Substitutions in a nanobody designed against MraZ

The target is the transcriptional regulator MraZ from Phycisphaerae bacterium.

Target sequence: MLFTGQTERSIDEKQRISIPKEMRKAFVTEDGSAVVYASPGPNDSIWLWPELKFEAWASMLEQSGLQEEVEMELAREIFSKTSRLEIDKAGRIRLPEKLLKFAQIERQAMLLGVQTHLEVVDANNRGASEDEIMPQQLRDLMHRVRKSRAQRP

Starting nanobody, numbered sequentially along the chain: QVQLVESGGRLVQTGGSLRLSCAASGDTKNIYVMGWFRQAPGKEREFVAAITGSEGRTYYADSVAGRFTISRDNAKNTVALQMNSLKPEDTAIYYCAAKNLISAVYEYDYWGQGTQVTVSS

Predicted complex (target, then binder):
């Protein structure tokens, strides 16, 4: 499933945020449970992953070209701050306070579809593009075309 | 977007010292790793040193350990490489690099244009 678009959501006093109904199926695991992996993200964000997508992303970090000691430190910083959250019957997840503080998110958030996962940012601090409509896959395609041209012998 | 600008590269004598500086500008708050790489003529770019995290852990290539020191200033937008006991084999273009803690790729995200260091006999 590709995650696209943007949607504003409130965060309640118990730190809960609603997952868009049409996206909840992506978080259902093989055993039928609905699970979200919430990790720190870039630019004061939280990333919300389906289990299989999180595992794929995590395994790519282990195969990085970084120096081994740097890679191990990054893994510690990312995965020690990652939480496995269950989606409740109302379609909500409870975001850990540490992740909300990390991302500086208070009461209003924007959920952004970023292809393999959701990105959660504070509605007031969501960066440079509020109405960006360019799909992630179009940007990736253009980068591959440019690289292909540059690599021709 | 982050821009990295190196400075301080010049000609020095063997045994001399030199301090390189790298200034980061733009959206720098996600940078977790800053480091230095170098490329000598006809060779591949190689890792020199890195500094990470809020605590400033440092990592060095074996070829420079004990001679080079990487540091970060109070603003955390500038990284320096203090190079002591320089040898002719340290001659290279030195590149500053930075990596966000979280990104879609597992390589350094930003690179400077480089500064030339030449060590003469």

All structures and outcomes below are computed predictions, plausible but untested by experiment.

The first mutant changes N to Y at position 30, in the binder's CDR1. Predicted binding improves. N30 lies against target P42 and N43 and hydrogen-bonds to N43, whereas Y30 rests on target N43 and D44 and hydrogen-bonds to D44. The ring probably offers this loop a broader surface while keeping a polar tip. This mutant becomes the template, the best design so far, on which further substitutions are made.

Mutant 2 changes V to L at position 105, in CDR3. The interface is predicted to be far less stable. V105 contacts target R144, but with leucine the binder cannot be placed reliably, so no new contacts explain the loss. The template keeps V105.

Mutant 3 combines Y to Q at position 30 with A to L at position 50, in CDR2. The computed outcome is a strongly destabilized complex. Q30 touches target P42 but gives up N43 and D44, including the hydrogen bond. A50 only grazes target V70, while L50 rests against both Q67 and V70. Losing the tyrosine may outweigh that added contact, or leucine may crowd the site. Neither substitution is kept.

Mutant 4 changes V to I at position 33, in CDR1, and I to V at position 102, in CDR3. Binding is expected to improve. Position 33 contacts target V70 before and after. V102 keeps target P40, G41, P42 and W47, and meets W57 in place of I78. Both side chains remain branched and hydrophobic, so a finer steric fit is a likely cause, though the credit cannot be divided. Both enter the template.

Mutant 5 changes R to K at position 57, in CDR2, and Y to F at position 106, in CDR3. The modelled interface is more stable. Binder residue 57 only brushes target E73 in either form. F106 loses the tyrosine's hydrogen bond to the backbone of target W57, still packs against W57, M60 and L61, and adds L74. Binder S103 and A104 gain backbone hydrogen bonds to target W57, and binder V102 reaches target I78. Removing the hydroxyl may let CDR3 settle into this nonpolar surface, although the pair does not isolate that effect. Both substitutions are carried forward.

Mutant 6 changes A to S at position 104 and D to Q at position 109, both in CDR3. The predicted outcome is severe destabilization of the complex. In the template, A104 makes backbone hydrogen bonds to target W57 and D140, and D109 sits near the like charge of target D140. Glutamine should ease that repulsion, yet the mutant has no dependable bound arrangement, and the cause is unresolved. Both substitutions are dropped.

Mutant 7 changes V to Y at position 105. Predicted binding improves. Y105 retains the valine's contacts with target M60 and R144 and extends to H143. Binder F106 exchanges target L74 for I78 and F79, and binder E107 meets target S64. Since leucine fares so poorly here, albeit on an earlier template, extra bulk alone is an unlikely explanation; a flat ring with a polar tip may suit the histidine and arginine. Y105 joins the template.

Mutant 8 changes F to V at position 106. The interface is expected to be far less stable. F106 contacts target W57, A58, M60, L61, I78 and F79, while V106 reaches only M60, L61 and S64. Binder S103 and A104 lose their backbone bonds to target W57, and binder T52 its bond to target E73. A new hydrogen bond from binder Y32 to target E77 and contact between binder K99 and target L66 do not compensate. Valine seems too short for this pocket, and F106 stays.

Mutant 9 changes L to D at position 101 and V to F at position 102. The computed outcome is a greatly destabilized complex. Binder L101 lies against target E77, I78 and F102, and binder V102 fits among target P40 to P42, W47, W57 and I78. No trustworthy placement emerges for the mutant. Aspartate may be repelled by E77 and phenylalanine may be too large, but neither idea is tested alone. The template is unchanged.

Mutant 10 changes K to L at position 99, in CDR3, and V to K at position 102. Predicted binding worsens sharply. L99 keeps target L74 and adds L66, but K102 leaves the valine's pocket and merely skims target P42 and R144. The binder shifts: its Y32 gains target L74, while its Y32, T52 and Y59 all lose their hydrogen bonds to target E73. The cost of burying a charge at position 102 is a plausible cause. Neither substitution is retained.

Mutant 11 changes F to L at position 106. The modelled interface is far less stable. L106 contacts only target M60 and S64, and the binder moves. Binder S103 and A104 lose their backbone bonds to target W57 and binder T52 stops packing against target E73, though binder Y32 and K99 pick up target L74 and L66, respectively. Hydrophobicity without the ring appears insufficient, and the template keeps F106.

Mutant 12 changes F to G at position 106. The expected outcome is strong destabilization of the complex. Lacking a side chain, G106 makes only glancing contact with target L61, S64 and L66. The binder is displaced, its T52 and Y59 lose their hydrogen bonds to target E73, and its L101 parts from target F102. Binder Y32 and K99 make the same gains as in mutant 8. The ring probably helps seat the whole binder, and glycine is rejected.

Mutant 13 changes Y to F at position 30 and Y to T at position 110, in CDR3. Binding is predicted to worsen greatly. F30 lacks the hydroxyl with which Y30 can bond to target D44. Binder Y110 has no consistent target contact, though it may support CDR3 from within. The mutant's position on the target is too uncertain to tell these possibilities apart, and both tyrosines stay.

Mutant 14 changes D to F at position 27, in CDR1, and V to A at position 102. The interface is computed to be less stable. Position 27 is marginal, brushing target N43 before and E132 after. A102 keeps target G41 and P42 but loses P40, W47, W57 and I78, so an underfilled pocket is the likelier cause. The pair is discarded.

Mutant 15 changes V to Y at position 102. The predicted outcome is a destabilized complex. Y102 keeps target P40, G41, P42 and I78 and gains target F102, but loses W47 and W57. Binder L101 separates from target I78 and F102, and binder S103 loses its backbone bond to target W57. The ring appears to displace its neighbour instead of filling the valine's pocket. V102 remains.

Mutant 16 changes Y to N at position 30 and F to Y at position 106, restoring the starting residues there. Predicted binding becomes much worse. N30 hydrogen-bonds to target N43 but loses the tyrosine's packing and its bond to D44. Y106 hydrogen-bonds to target W57 and contacts W57, M60, L61, S64 and L74, giving up A58, I78 and F79, while binder E107 leaves target S64. The new polar bonds apparently do not repay the lost packing, though each position's share is unknown. Neither reversion is kept.

The best design overall is mutant 7, which carries Y30, I33, K57, V102, Y105 and F106 and is predicted to bind far better than the starting nanobody.

Final sequence: QVQLVESGGRLVQTGGSLRLSCAASGDTKYIYIMGWFRQAPGKEREFVAAITGSEGKTYYADSVAGRFTISRDNAKNTVALQMNSLKPEDTAIYYCAAKNLVSAYFEYDYWGQGTQVTVSS

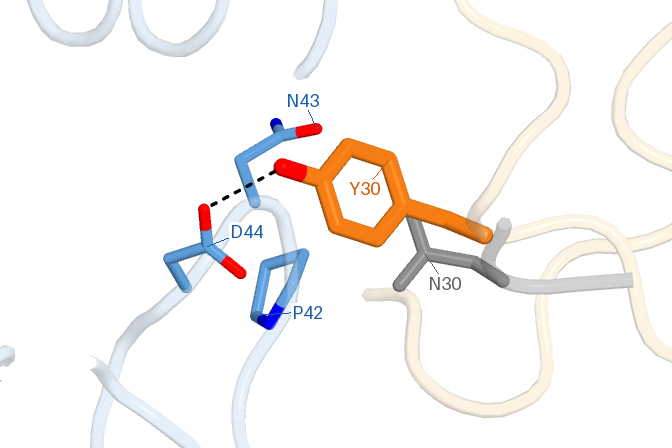
N to Y at position 30 beside target P42, N43 and D44, with the old side chain gray, the new one orange and target residues blue. These views use one predicted model apiece and draw its polar contacts as dashes; the text goes by what most predictions agree on, which may be fewer bonds.



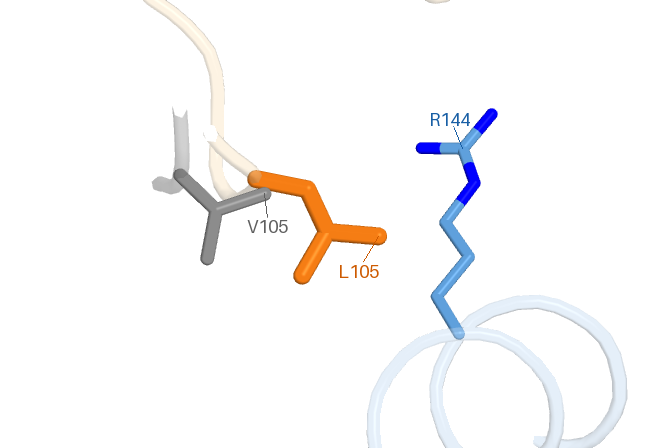
V to L at position 105 beside target R144.



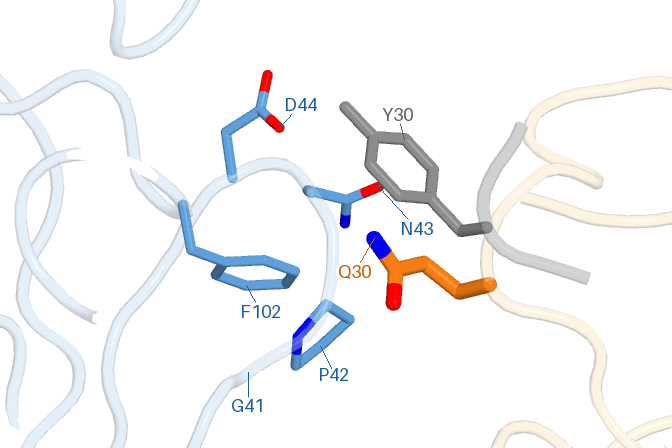
Y to Q at position 30 beside target P42, N43 and D44.



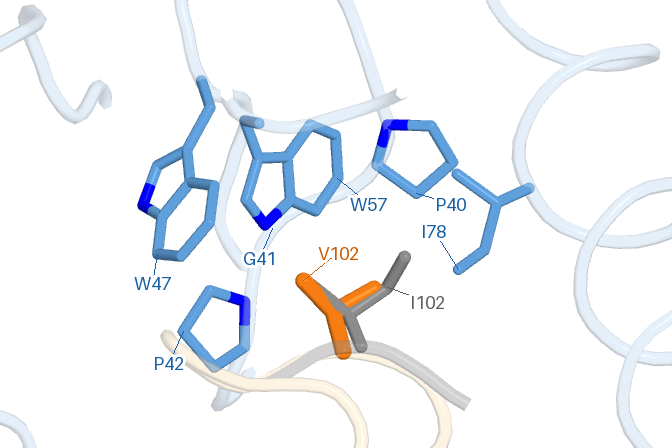
I to V at position 102 among target P42, W47, W57 and I78.



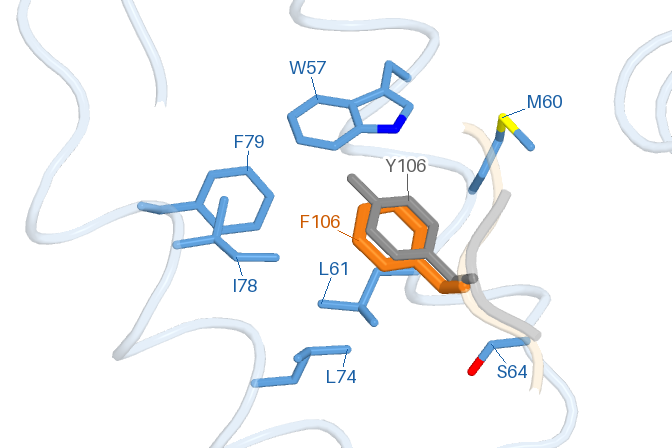
Y to F at position 106 with target W57, M60, L61 and L74.



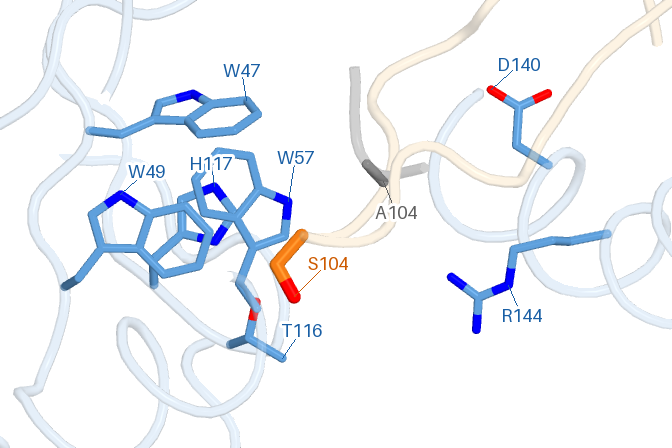
A to S at position 104 near target W57, D140 and R144.



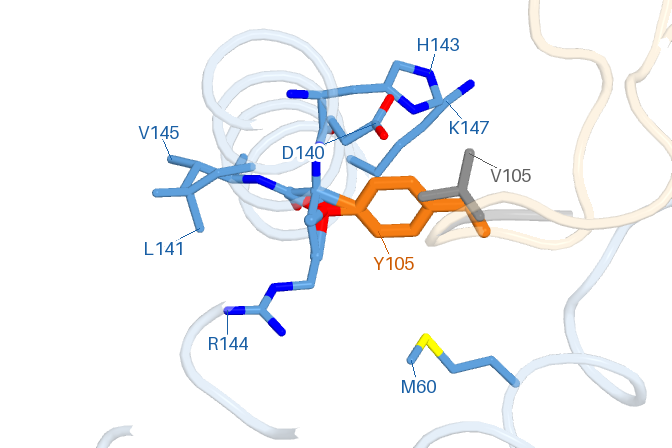
V to Y at position 105 with target M60, H143 and R144.



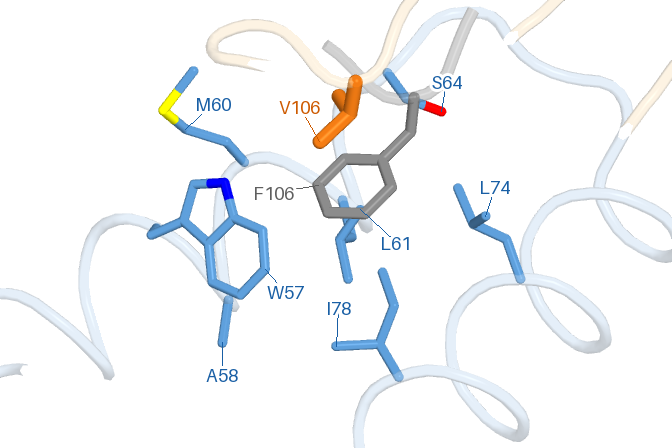
F to V at position 106 with target W57, M60, L61 and S64.



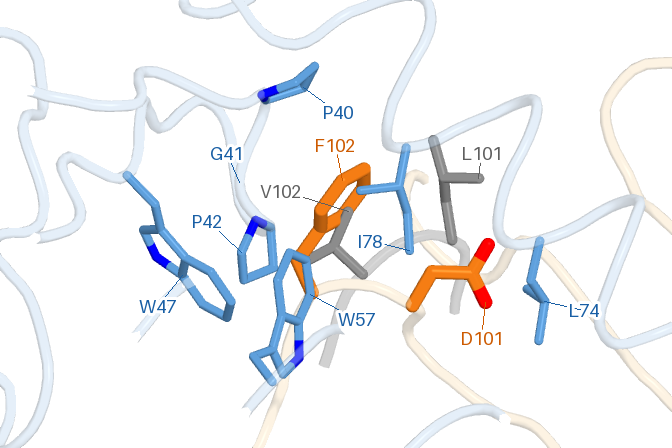
L to D at position 101 and V to F at position 102 near target P42, W47, W57 and I78.



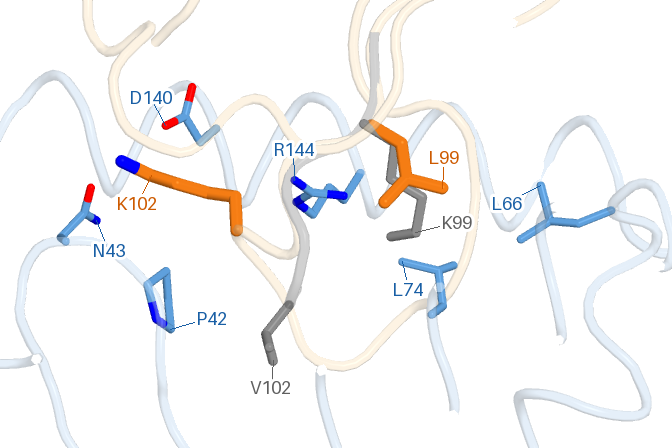
K to L at position 99 and V to K at position 102 near target P42, L66, L74 and R144, with the old binder overlaid on the new pose.



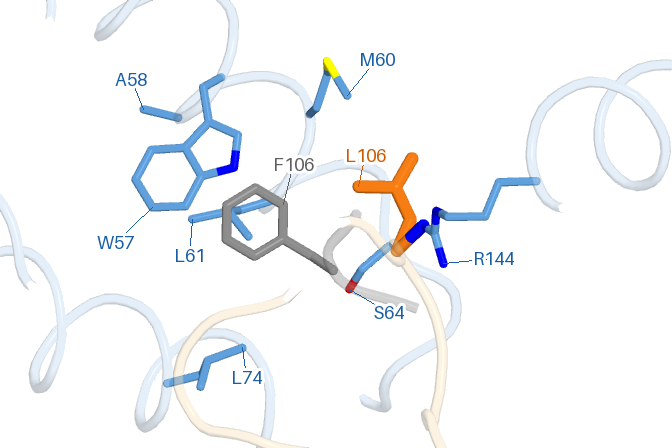
F to L at position 106 with target W57, M60 and S64.



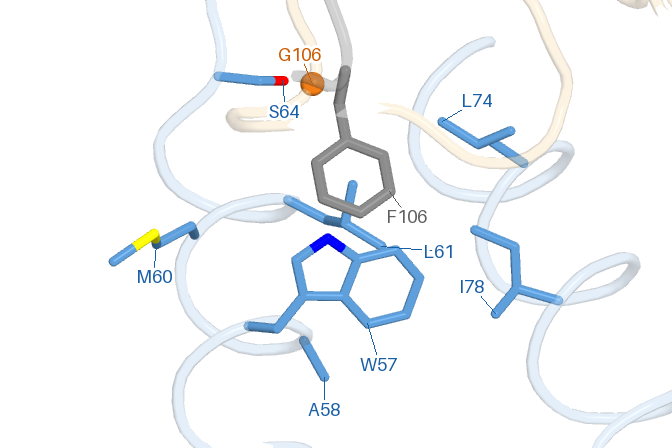
F to G at position 106 with target W57, L61 and S64.



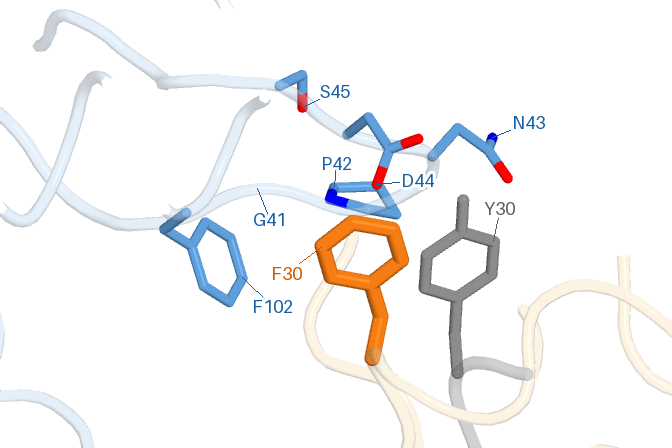
Y to F at position 30 beside target N43 and D44.



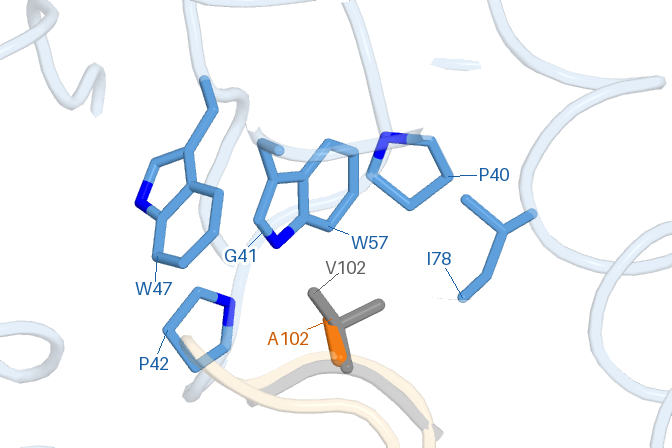
V to A at position 102 with target G41, P42, W47 and W57.



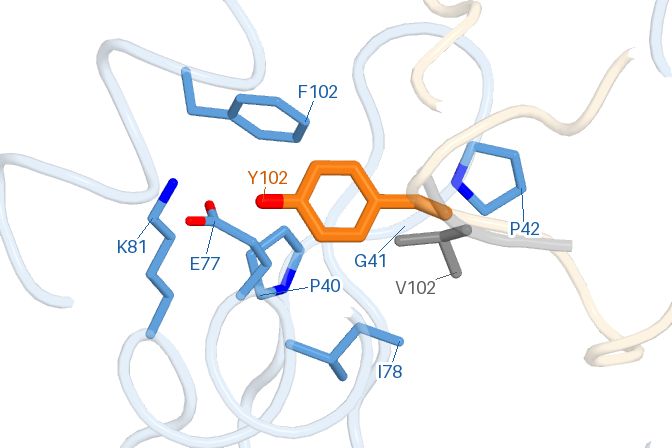
V to Y at position 102 with target P40, P42, I78 and F102.



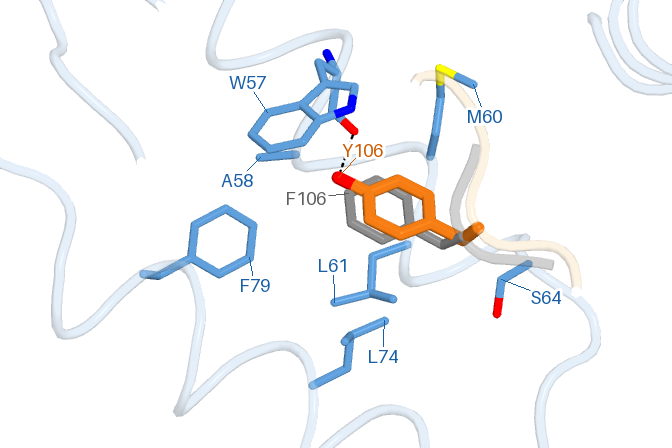
F to Y at position 106 with target W57, M60, L61 and F79.



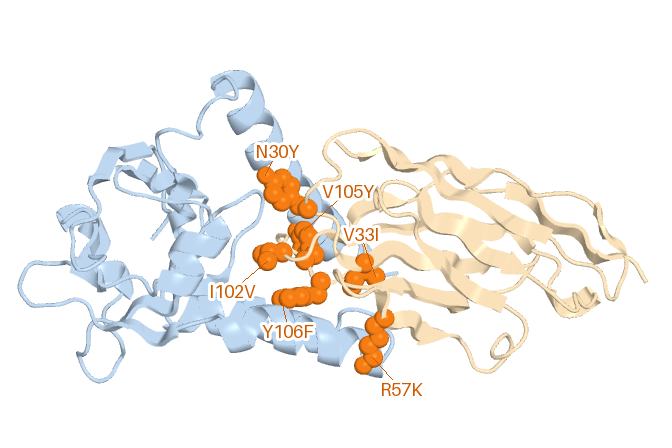
The final complex, with the target pale blue, the binder pale orange and side chains that differ from the start as orange spheres.

The predictions favor a binder anchored by hydrophobic CDR3 residues. Position 106 prefers phenylalanine against target W57, M60, L61, I78 and F79. Position 102 suits a compact, branched side chain such as valine beside target P40 to P42 and W47, and position 105 benefits from tyrosine along target H143 and R144. Around this core, the favored design keeps Y30 on target N43 and D44, nonpolar residues at positions 33 and 101, and hydrogen bonds from binder Y32, T52 and Y59 to target E73. The predictions argue against small or aliphatic residues at 106, leucine at 105 and tyrosine at 102. Paired substitutions also suggest avoiding alanine, phenylalanine or lysine at 102, an acid at 101, and loss of the tyrosine at 30.